# Editing a minibinder against an HPt domain-containing protein from Sunxiuqinia

Target sequence: MTNRDDNQTPDHLAYSVKKIQAFAQGDQTSLRLILDSFIQSTRQNLQEFENLLSERHRNDLAELAHKMRSMFLQLDATGLAQHLYELEENRLNDKQWRETAEVALRQAKELVKTIQADYQLNNTP

Starting binder sequence: DEDEDEDEEEAERILRALIRFFGFDDPDELYEPLRALERRLKRRPTPANAHGLAILERMFEMLENGPSEDTFVLVILAFIGIVRSLAQ

The predicted pose of the binder on its target:
């Protein structure tokens, strides 16, 4: 059951709820609860991500990237997960680090908005 | 009123602690919070809490059957969702 099928979604922004649906045993209320939890946790993480990026706290960002990668893998967001892995390893030079972090931040924000729209989260209690 | 405020503060502390533990260093650290949540849901048997108990039973089952990183993350996300629903 893919929940994203328009041609505006590049492959690196694609996602799947297949793992979450298997955990929820097909229950849509459980699926929406878990997706809402993902969105709210990710919003908090993205705010901290922006702060750590602007302050150039690379070690703290690497730890946050590990947590975010684990969450986005539940949605099979492998392209974003690769960027987060590179930040977690923390072996990029300063220019590459900044570029990779900015790409990861942008892609994570876009994916969150896509999921919110697909499941009408955030605007429905 | 004071009891409701203290309950909301405790739920918020639990939520913040779980968010800090994303990364899943030790799945055994989840059992105590999950048992506390189980007791809270059982005290007030609303339809929403019965739904939360069903999810919680699934969470325990997955943890007992050989937790993987995927299982652990799904358990954490579901737990956060249940705690948020109780705080509302």
């Amino acid at each position: 059951m893919t929940n994203r099928d328009d041609n505006q979604t590049p492959d690196h922004l694609a996602y799947s709820v297949k793992k979450i649906q298997a955990f929820a045993q097909g229950d849509q209320t459980s699926l929406r609860l878990i997706l809402d939890s993902f969105i709210q946790s990710t919003r908090q993480n993205l705010q901290e991500f922006e702060n750590l990026l602007s302050e150039r706290h690379r070690n703290d960002l690497a730890e946050l990237a590990h947590k975010m990668r684990s969450m986005f893998l539940q949605l099979d967001a492998t392209g974003l997960a690769q960027h987060l892995y590179e930040l977690e390893e923390n072996r990029l030079n300063d220019k590459q680090w900044r570029e990779t972090a900015e790409v990861a931040l942008r892609q994570a924000k876009e994916l969150v908005k896509t999921i919110q729209a697909d499941y009408q989260l955030n605007n429905t209690p | 009123d004071e009891d409701e405020d203290e309950d909301e503060e405790e739920a918020e502390r639990i939520l913040r602690a779980l968010i800090r533990f994303f990364g899943f260093d030790d799945p055994d650290e989840l059992y105590e919070p999950l048992r506390a949540l189980e007791r809270r849901l059982k005290r007030r048997p609303t339809p929403a809490n019965a739904h939360g108990l069903a999810i919680l039973e699934r969470m325990f089952e997955m943890l007992e059957n050989g937790p993987s990183e995927d299982t652990f993350v799904l358990v954490i996300l579901a737990f956060i969702g249940i705690v948020r629903s109780l705080a509302q």

The site on this HPt domain-containing protein is mostly helical. It combines the target's hydrophobic Ile20, Phe23, Leu33, Ile34, Phe38 and Met71 with polar residues such as Lys19, Ser30, Ser37, Lys67 and Gln74. The 88-residue binder meets it mainly through helices 3 and 4, with a contribution from helix 1.

All structures and binding effects here are computed, and none has been tested experimentally. Each candidate edits the baseline, the best binder so far, and is compared with it.

## F22I/F72V/G81A

Binder Phe22 rests against target Lys67, Phe72 has no steady partner, and Gly81 grazes target Leu33 and Ser37. Replacing all three reduces predicted binding. The complex cannot be modelled reliably, leaving the cause open.

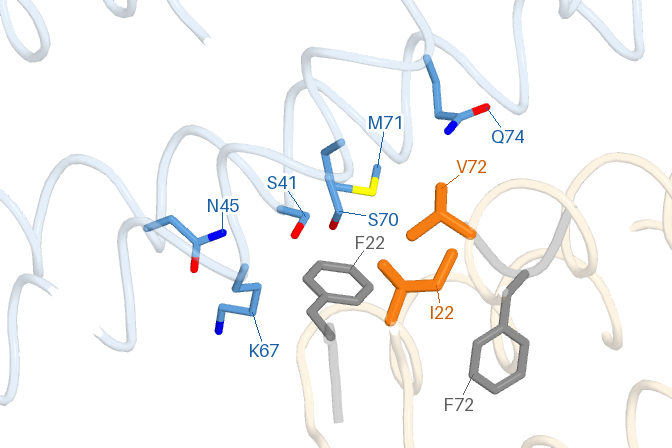
F22I and F72V near target Lys67, Ser70 and Met71, with old side chains gray, new ones orange and target residues blue. The close-ups each come from a single predicted structure, whose polar contacts are dashed; some don't hold up in repeat predictions, and the text doesn't count them.

## I19E/I55M

Binder Ile19 only brushes target Lys67, while Ile55 in helix 3 lies against target Ser30 and Leu33. This pair is expected to enhance affinity greatly and becomes the baseline. Met55 also reaches target Ile34, and binder His51 gains a hydrogen bond to target Asp27. Methionine's longer, flexible chain may fit this hydrophobic patch better, although Glu19, which lacks a steady contact, could contribute too.

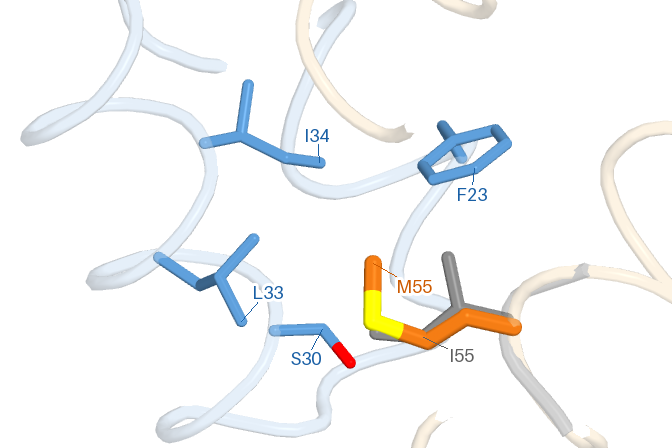
I55M beside target Ser30, Leu33 and Ile34.

## H51Y/M59A

Binder His51 hydrogen-bonds to target Asp27 and Ser30 and touches Thr29, while Met59 covers target Phe23. The modelled interaction gets much weaker. Tyr51 keeps the hydrogen bonds but leaves Thr29, and Ala59 loses Phe23. Binder Met55, Glu69 and Val73 also shed contacts, suggesting a shifted fit.

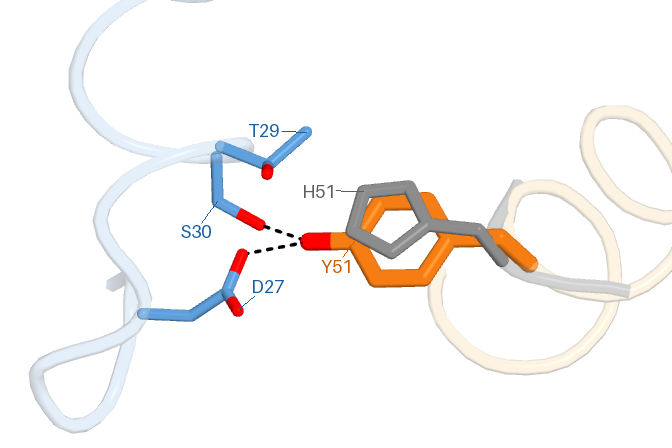
H51Y beside target Asp27, Thr29 and Ser30.

## D5P/H51Y/G81A

Here the same His51 edit accompanies changes to binder Asp5, which has no regular target contact, and the marginally engaged Gly81. The candidate scores far below the baseline, with no trustworthy placement. Proline might disturb helix 1, but its effect is not isolated.

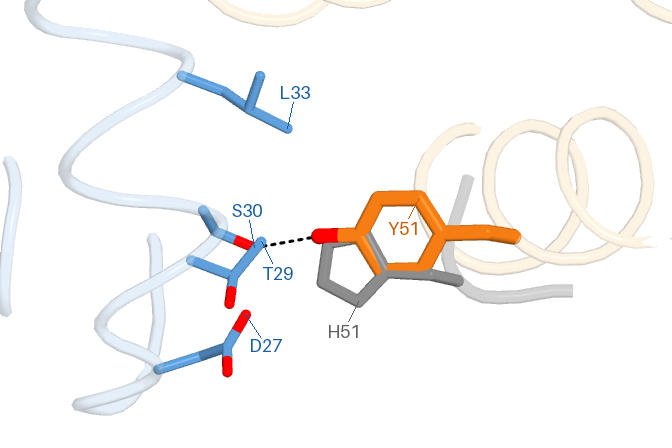
H51Y near target Asp27, Thr29, Ser30 and Leu33.

## R20Y/L77F

Binder Arg20 has no lasting partner, whereas Leu77 sits against target Ile34, Ser37 and Phe38 and makes a backbone hydrogen bond with Ser37. Predicted binding falls sharply. The binding geometry is uncertain, though a rigid ring may fit poorly in leucine's place.

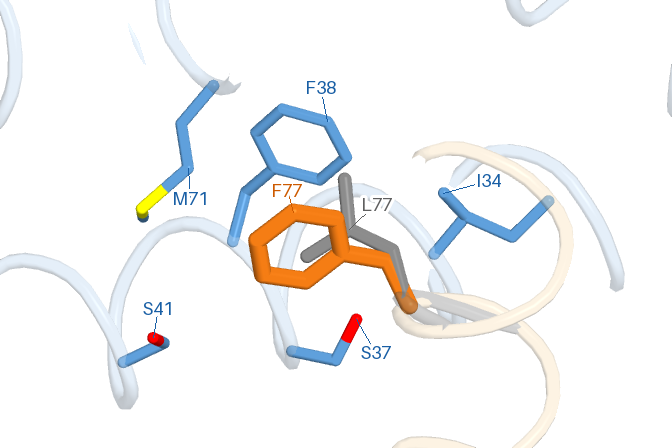
L77F among target Ile34, Ser37, Phe38 and Met71.

## H51F/E69L/L74Y

Binder His51 bonds to target Asp27 and Ser30, Glu69 bonds to target Ser70, and Leu74 touches target Ile20 and Gln74. These edits are expected to reduce affinity greatly, and no dependable arrangement emerges. Phe51 and Leu69 cannot form side-chain hydrogen bonds, and Tyr74 adds bulk, so several causes are plausible.

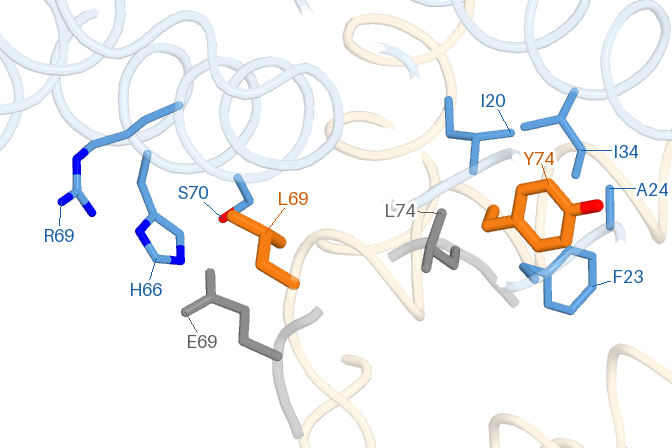
L74Y and E69L, laid onto the earlier design's pose, near target Ile20, Phe23 and Ser70.

## F22D/L74M/G81W

In the baseline, binder Phe22 contacts target Ser41, Lys67 and Met71, Leu74 meets target Ile20 and Gln74, and Gly81 skims target Leu33 and Ser37. The modelled interaction becomes far weaker, and the binder's position is unresolved. Losing a ring at 22 or crowding position 81 could be responsible.

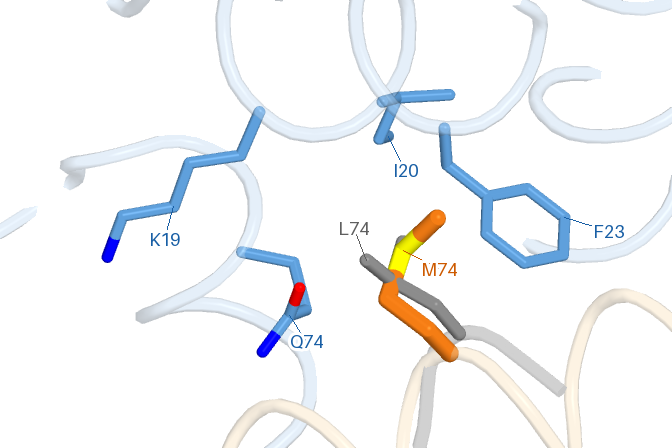
L74M near target Lys19, Ile20, Phe23 and Gln74.

## R20W/E69G

Binder Arg20 makes no consistent target contact, and Glu69 hydrogen-bonds to target Ser70. This candidate scores below the baseline. Neither new residue engages the target, so the lost bond, or glycine's tendency to loosen a helix, may explain the decline.

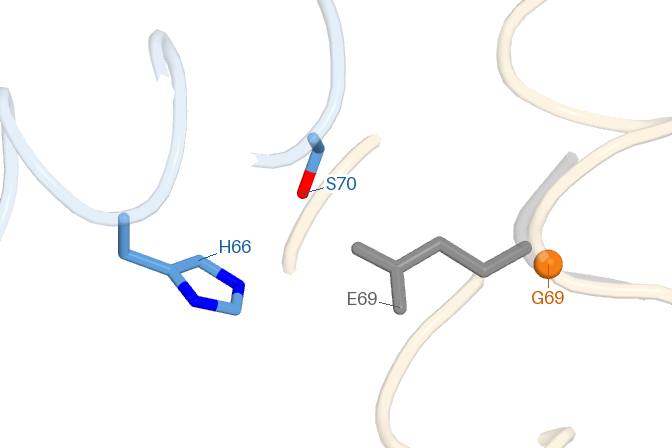
E69G near target His66 and Ser70.

## F22V/H51Y/E69K

These edits replace the binder's partners for target Ser41, Lys67 and Met71 (Phe22), Asp27, Thr29 and Ser30 (His51), and Ser70 (Glu69). Predicted binding is reduced. Val22 retains only Lys67 and Lys69 loses Ser70. Those losses may outweigh a new bond from Tyr51 to the target's Ser30 backbone.

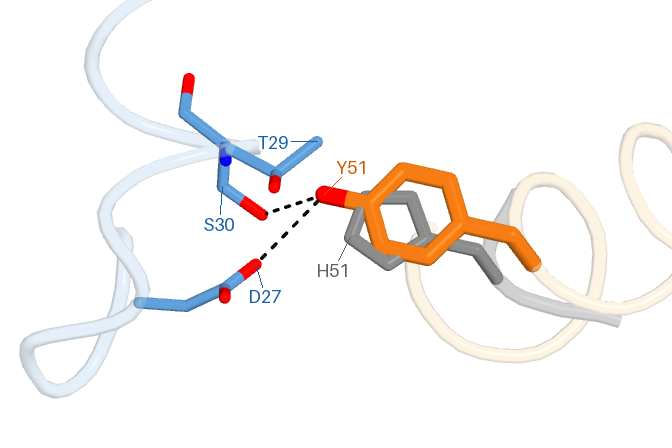
H51Y with target Asp27, Thr29 and Ser30.

## F22Y/M62K/V75I

Binder Phe22 lies against target Ser41, Lys67 and Met71, Met62 touches target Phe23, and Val75 has no stable partner. Predicted binding improves, and all three edits enter the baseline.

Tyr22 hydrogen-bonds to the backbone of target Glu63 and Lys67 and packs against both and His66. Lys62 keeps Phe23, and Ile75 now reaches it, while binder Met59 largely withdraws from that ring and Glu69 loses target Ser70. The added hydroxyl and the longer side chain at 75 are both plausible sources of the gain.

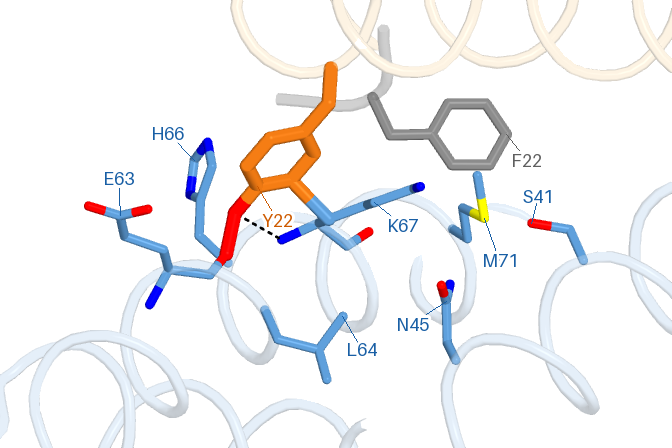
F22Y near target Glu63, His66, Lys67 and Met71.

## Y22V/M59A

Binder Tyr22 holds the backbone of target Glu63 and Lys67, while Met59 now scarcely meets target Phe23. Shortening both is expected to reduce affinity. Val22 touches target Lys67 and Met71 without hydrogen bonds, and Ala59 has no steady contact. Either loss could matter.

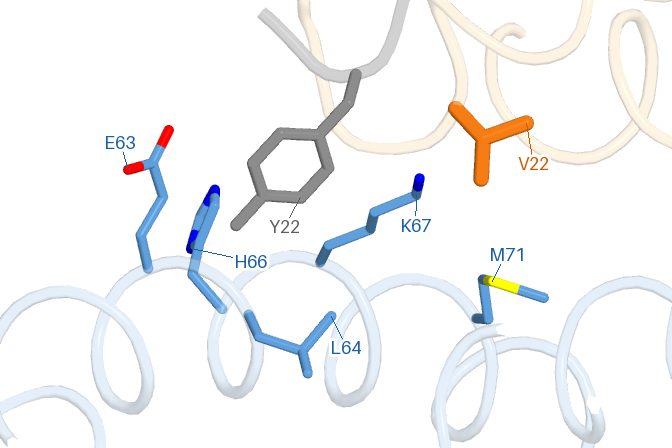
Y22V near target Glu63, His66, Lys67 and Met71.

## Y22S/D70Y

Alongside the backbone-bonding Tyr22, this candidate changes binder Asp70, which forms a salt bridge with target Lys19 and a hydrogen bond with Gln74. It scores far below the baseline. Ser22 disengages, Tyr70 merely rests on target Leu73 and Gln74, and binder Val73 loses target Ser70 and Met71. Removing the charge pair probably contributes.

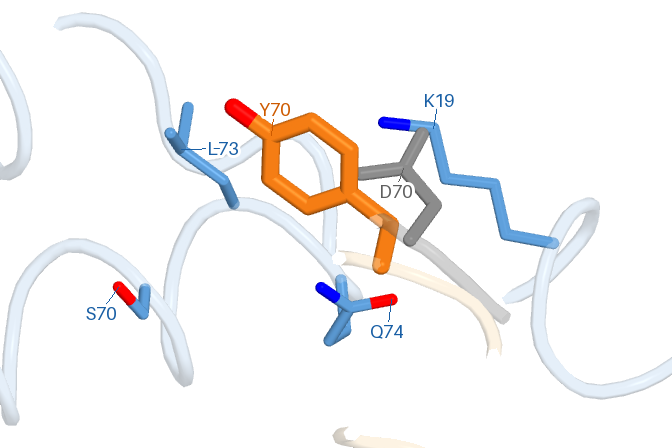
D70Y near target Lys19, Ser70, Leu73 and Gln74.

## H51Y/L77M

Binder His51 bonds to target Asp27 and Ser30, and Leu77 nestles against target Ile34 and Phe38. Predicted binding is greatly reduced. Yet both replacements keep these partners, and Met77 adds target Gln74, so the contacts do not explain the result.

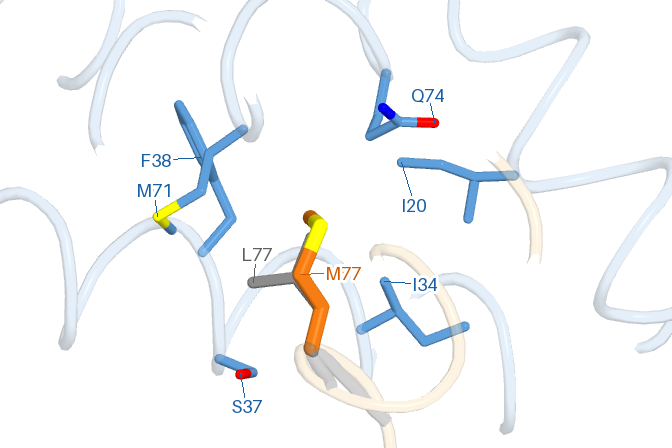
L77M among target Ile34, Ser37, Phe38 and Gln74.

## Y22V/H51Y/G81A

The binder's Tyr22 bonds to target Glu63 and Lys67, His51 bonds to Asp27 and Ser30, and Gly81 lightly touches Leu33 and Ser37. With all three replaced, the modelled interaction weakens markedly. Val22 keeps only packing on Lys67, while Tyr51 loses Asp27 and joins Ala81 against Leu33. The new packing apparently cannot offset the lost polar contacts.

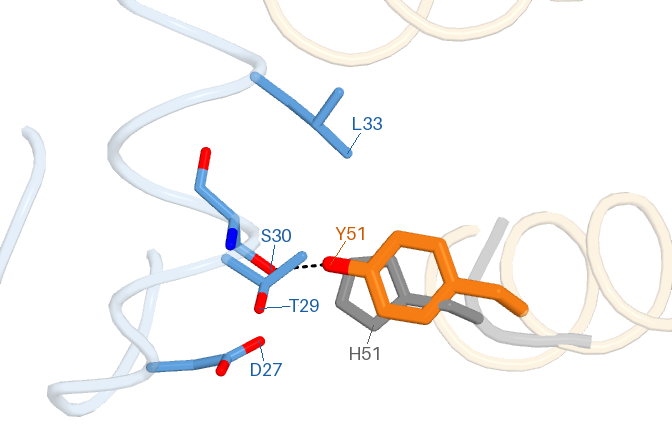
H51Y next to target Asp27, Thr29, Ser30 and Leu33.

## Y22V/R40Y

The Tyr22 edit, at target Glu63, His66 and Lys67, is now paired with one at binder Arg40 in helix 2, which has no steady target contact. Predicted binding is essentially unchanged, and the baseline stays. Val22 touches only Lys67, Tyr40 remains unengaged, and binder Phe24 also meets Lys67. Tyr22's hydrogen bonds thus seem dispensable here, perhaps through compensation.

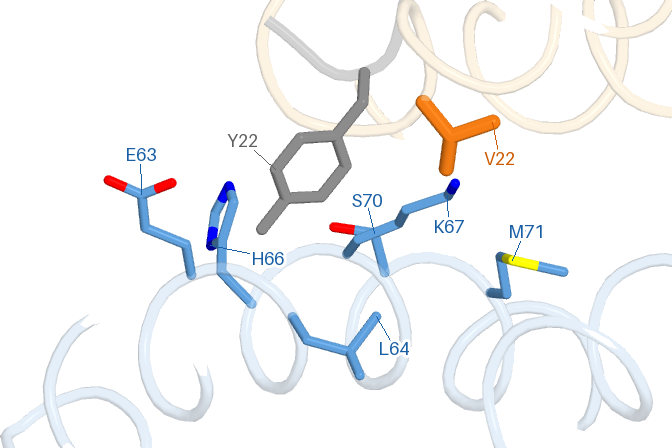
Y22V beside target Glu63, His66 and Lys67.

## K62I/I82L/Q88A

Binder Lys62 leans on target Phe23, Ile82 grazes target Leu33, and the terminal Gln88 lacks a regular partner. The candidate scores level with the baseline and is not adopted. Ile62 keeps Phe23, Leu82 settles against Leu33, and binder Tyr22 loses its bond to target Lys67. Position 62 appears to supply packing rather than an essential charge.

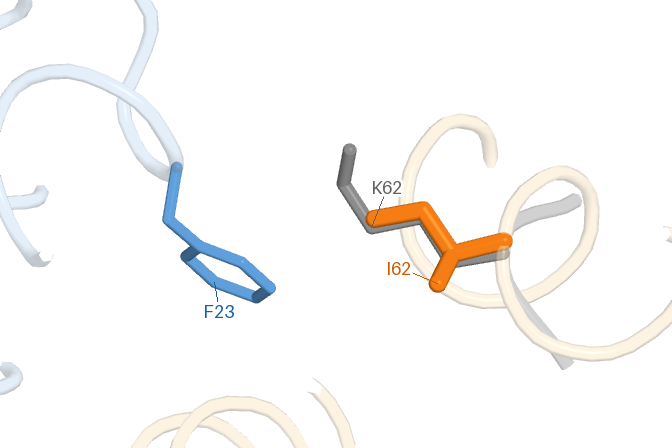
K62I beside target Phe23.

## Y22V/H51Y

This pair replaces binder Tyr22, bonded to target Glu63 and Lys67, and His51, bonded to target Asp27 and Ser30. A large reduction in affinity is expected. Val22 forms no hydrogen bonds, Tyr51 keeps its own, and binder Met55 loses target Ser30. Since Y22V was tolerated alongside R40Y, suspicion falls on Tyr51, whose larger ring may disturb neighbouring packing.

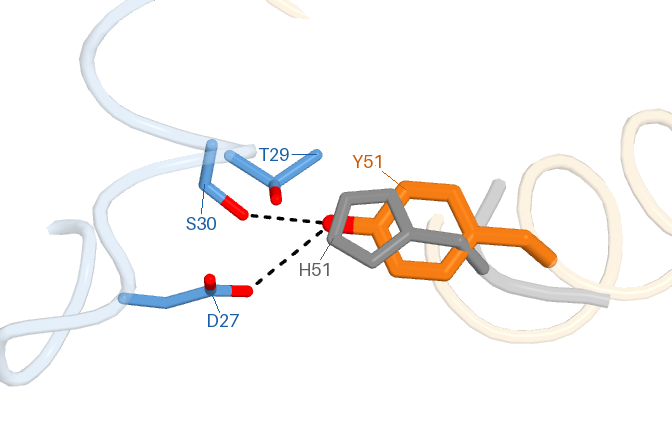
H51Y against target Asp27, Thr29 and Ser30.

## The final design

The best design carries I19E/F22Y/I55M/M62K/V75I. It scores far above the starting binder, and its interface is modelled with confidence.

Final binder sequence: DEDEDEDEEEAERILRALERFYGFDDPDELYEPLRALERRLKRRPTPANAHGLAMLERMFEKLENGPSEDTFVLIILAFIGIVRSLAQ

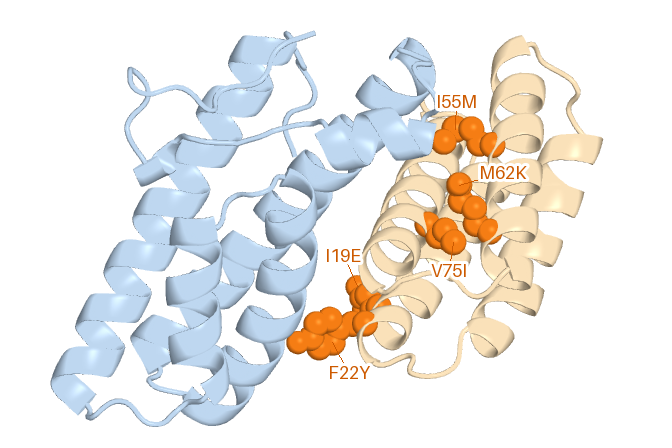
The final complex, with the target pale blue, the binder pale orange and side chains that differ from the start as orange spheres.

## What the target wants from a binder

The predictions favor a hydrophobic centre flanked by polar anchors, although edits made in groups leave individual contributions uncertain. Binder Leu74, Ile75, Ala78 and the carbon chain of Lys62 cover target Phe23, with isoleucine apparently also acceptable at 62. Leu77 meets target Ile34 and Phe38, Val73 meets Met71, and a flexible Met55 lies over Ser30 and Leu33.

At the edges, the models favor histidine at binder position 51 for target Asp27 and Ser30, and aspartate at 70 for target Lys19 and Gln74. Tyrosine suits position 22, near the target's Glu63 and Lys67 backbone, though valine can be tolerated. Binder Arg84 adds packing on target Gln40.

The clearest thing to avoid is a larger ring at 51, since every candidate carrying one has reduced predicted binding, even when its hydrogen bonds survive. Replacing Asp70, Leu74 or Leu77, shortening Met59 and enlarging Gly81 also appear only in candidates with weaker modelled interactions.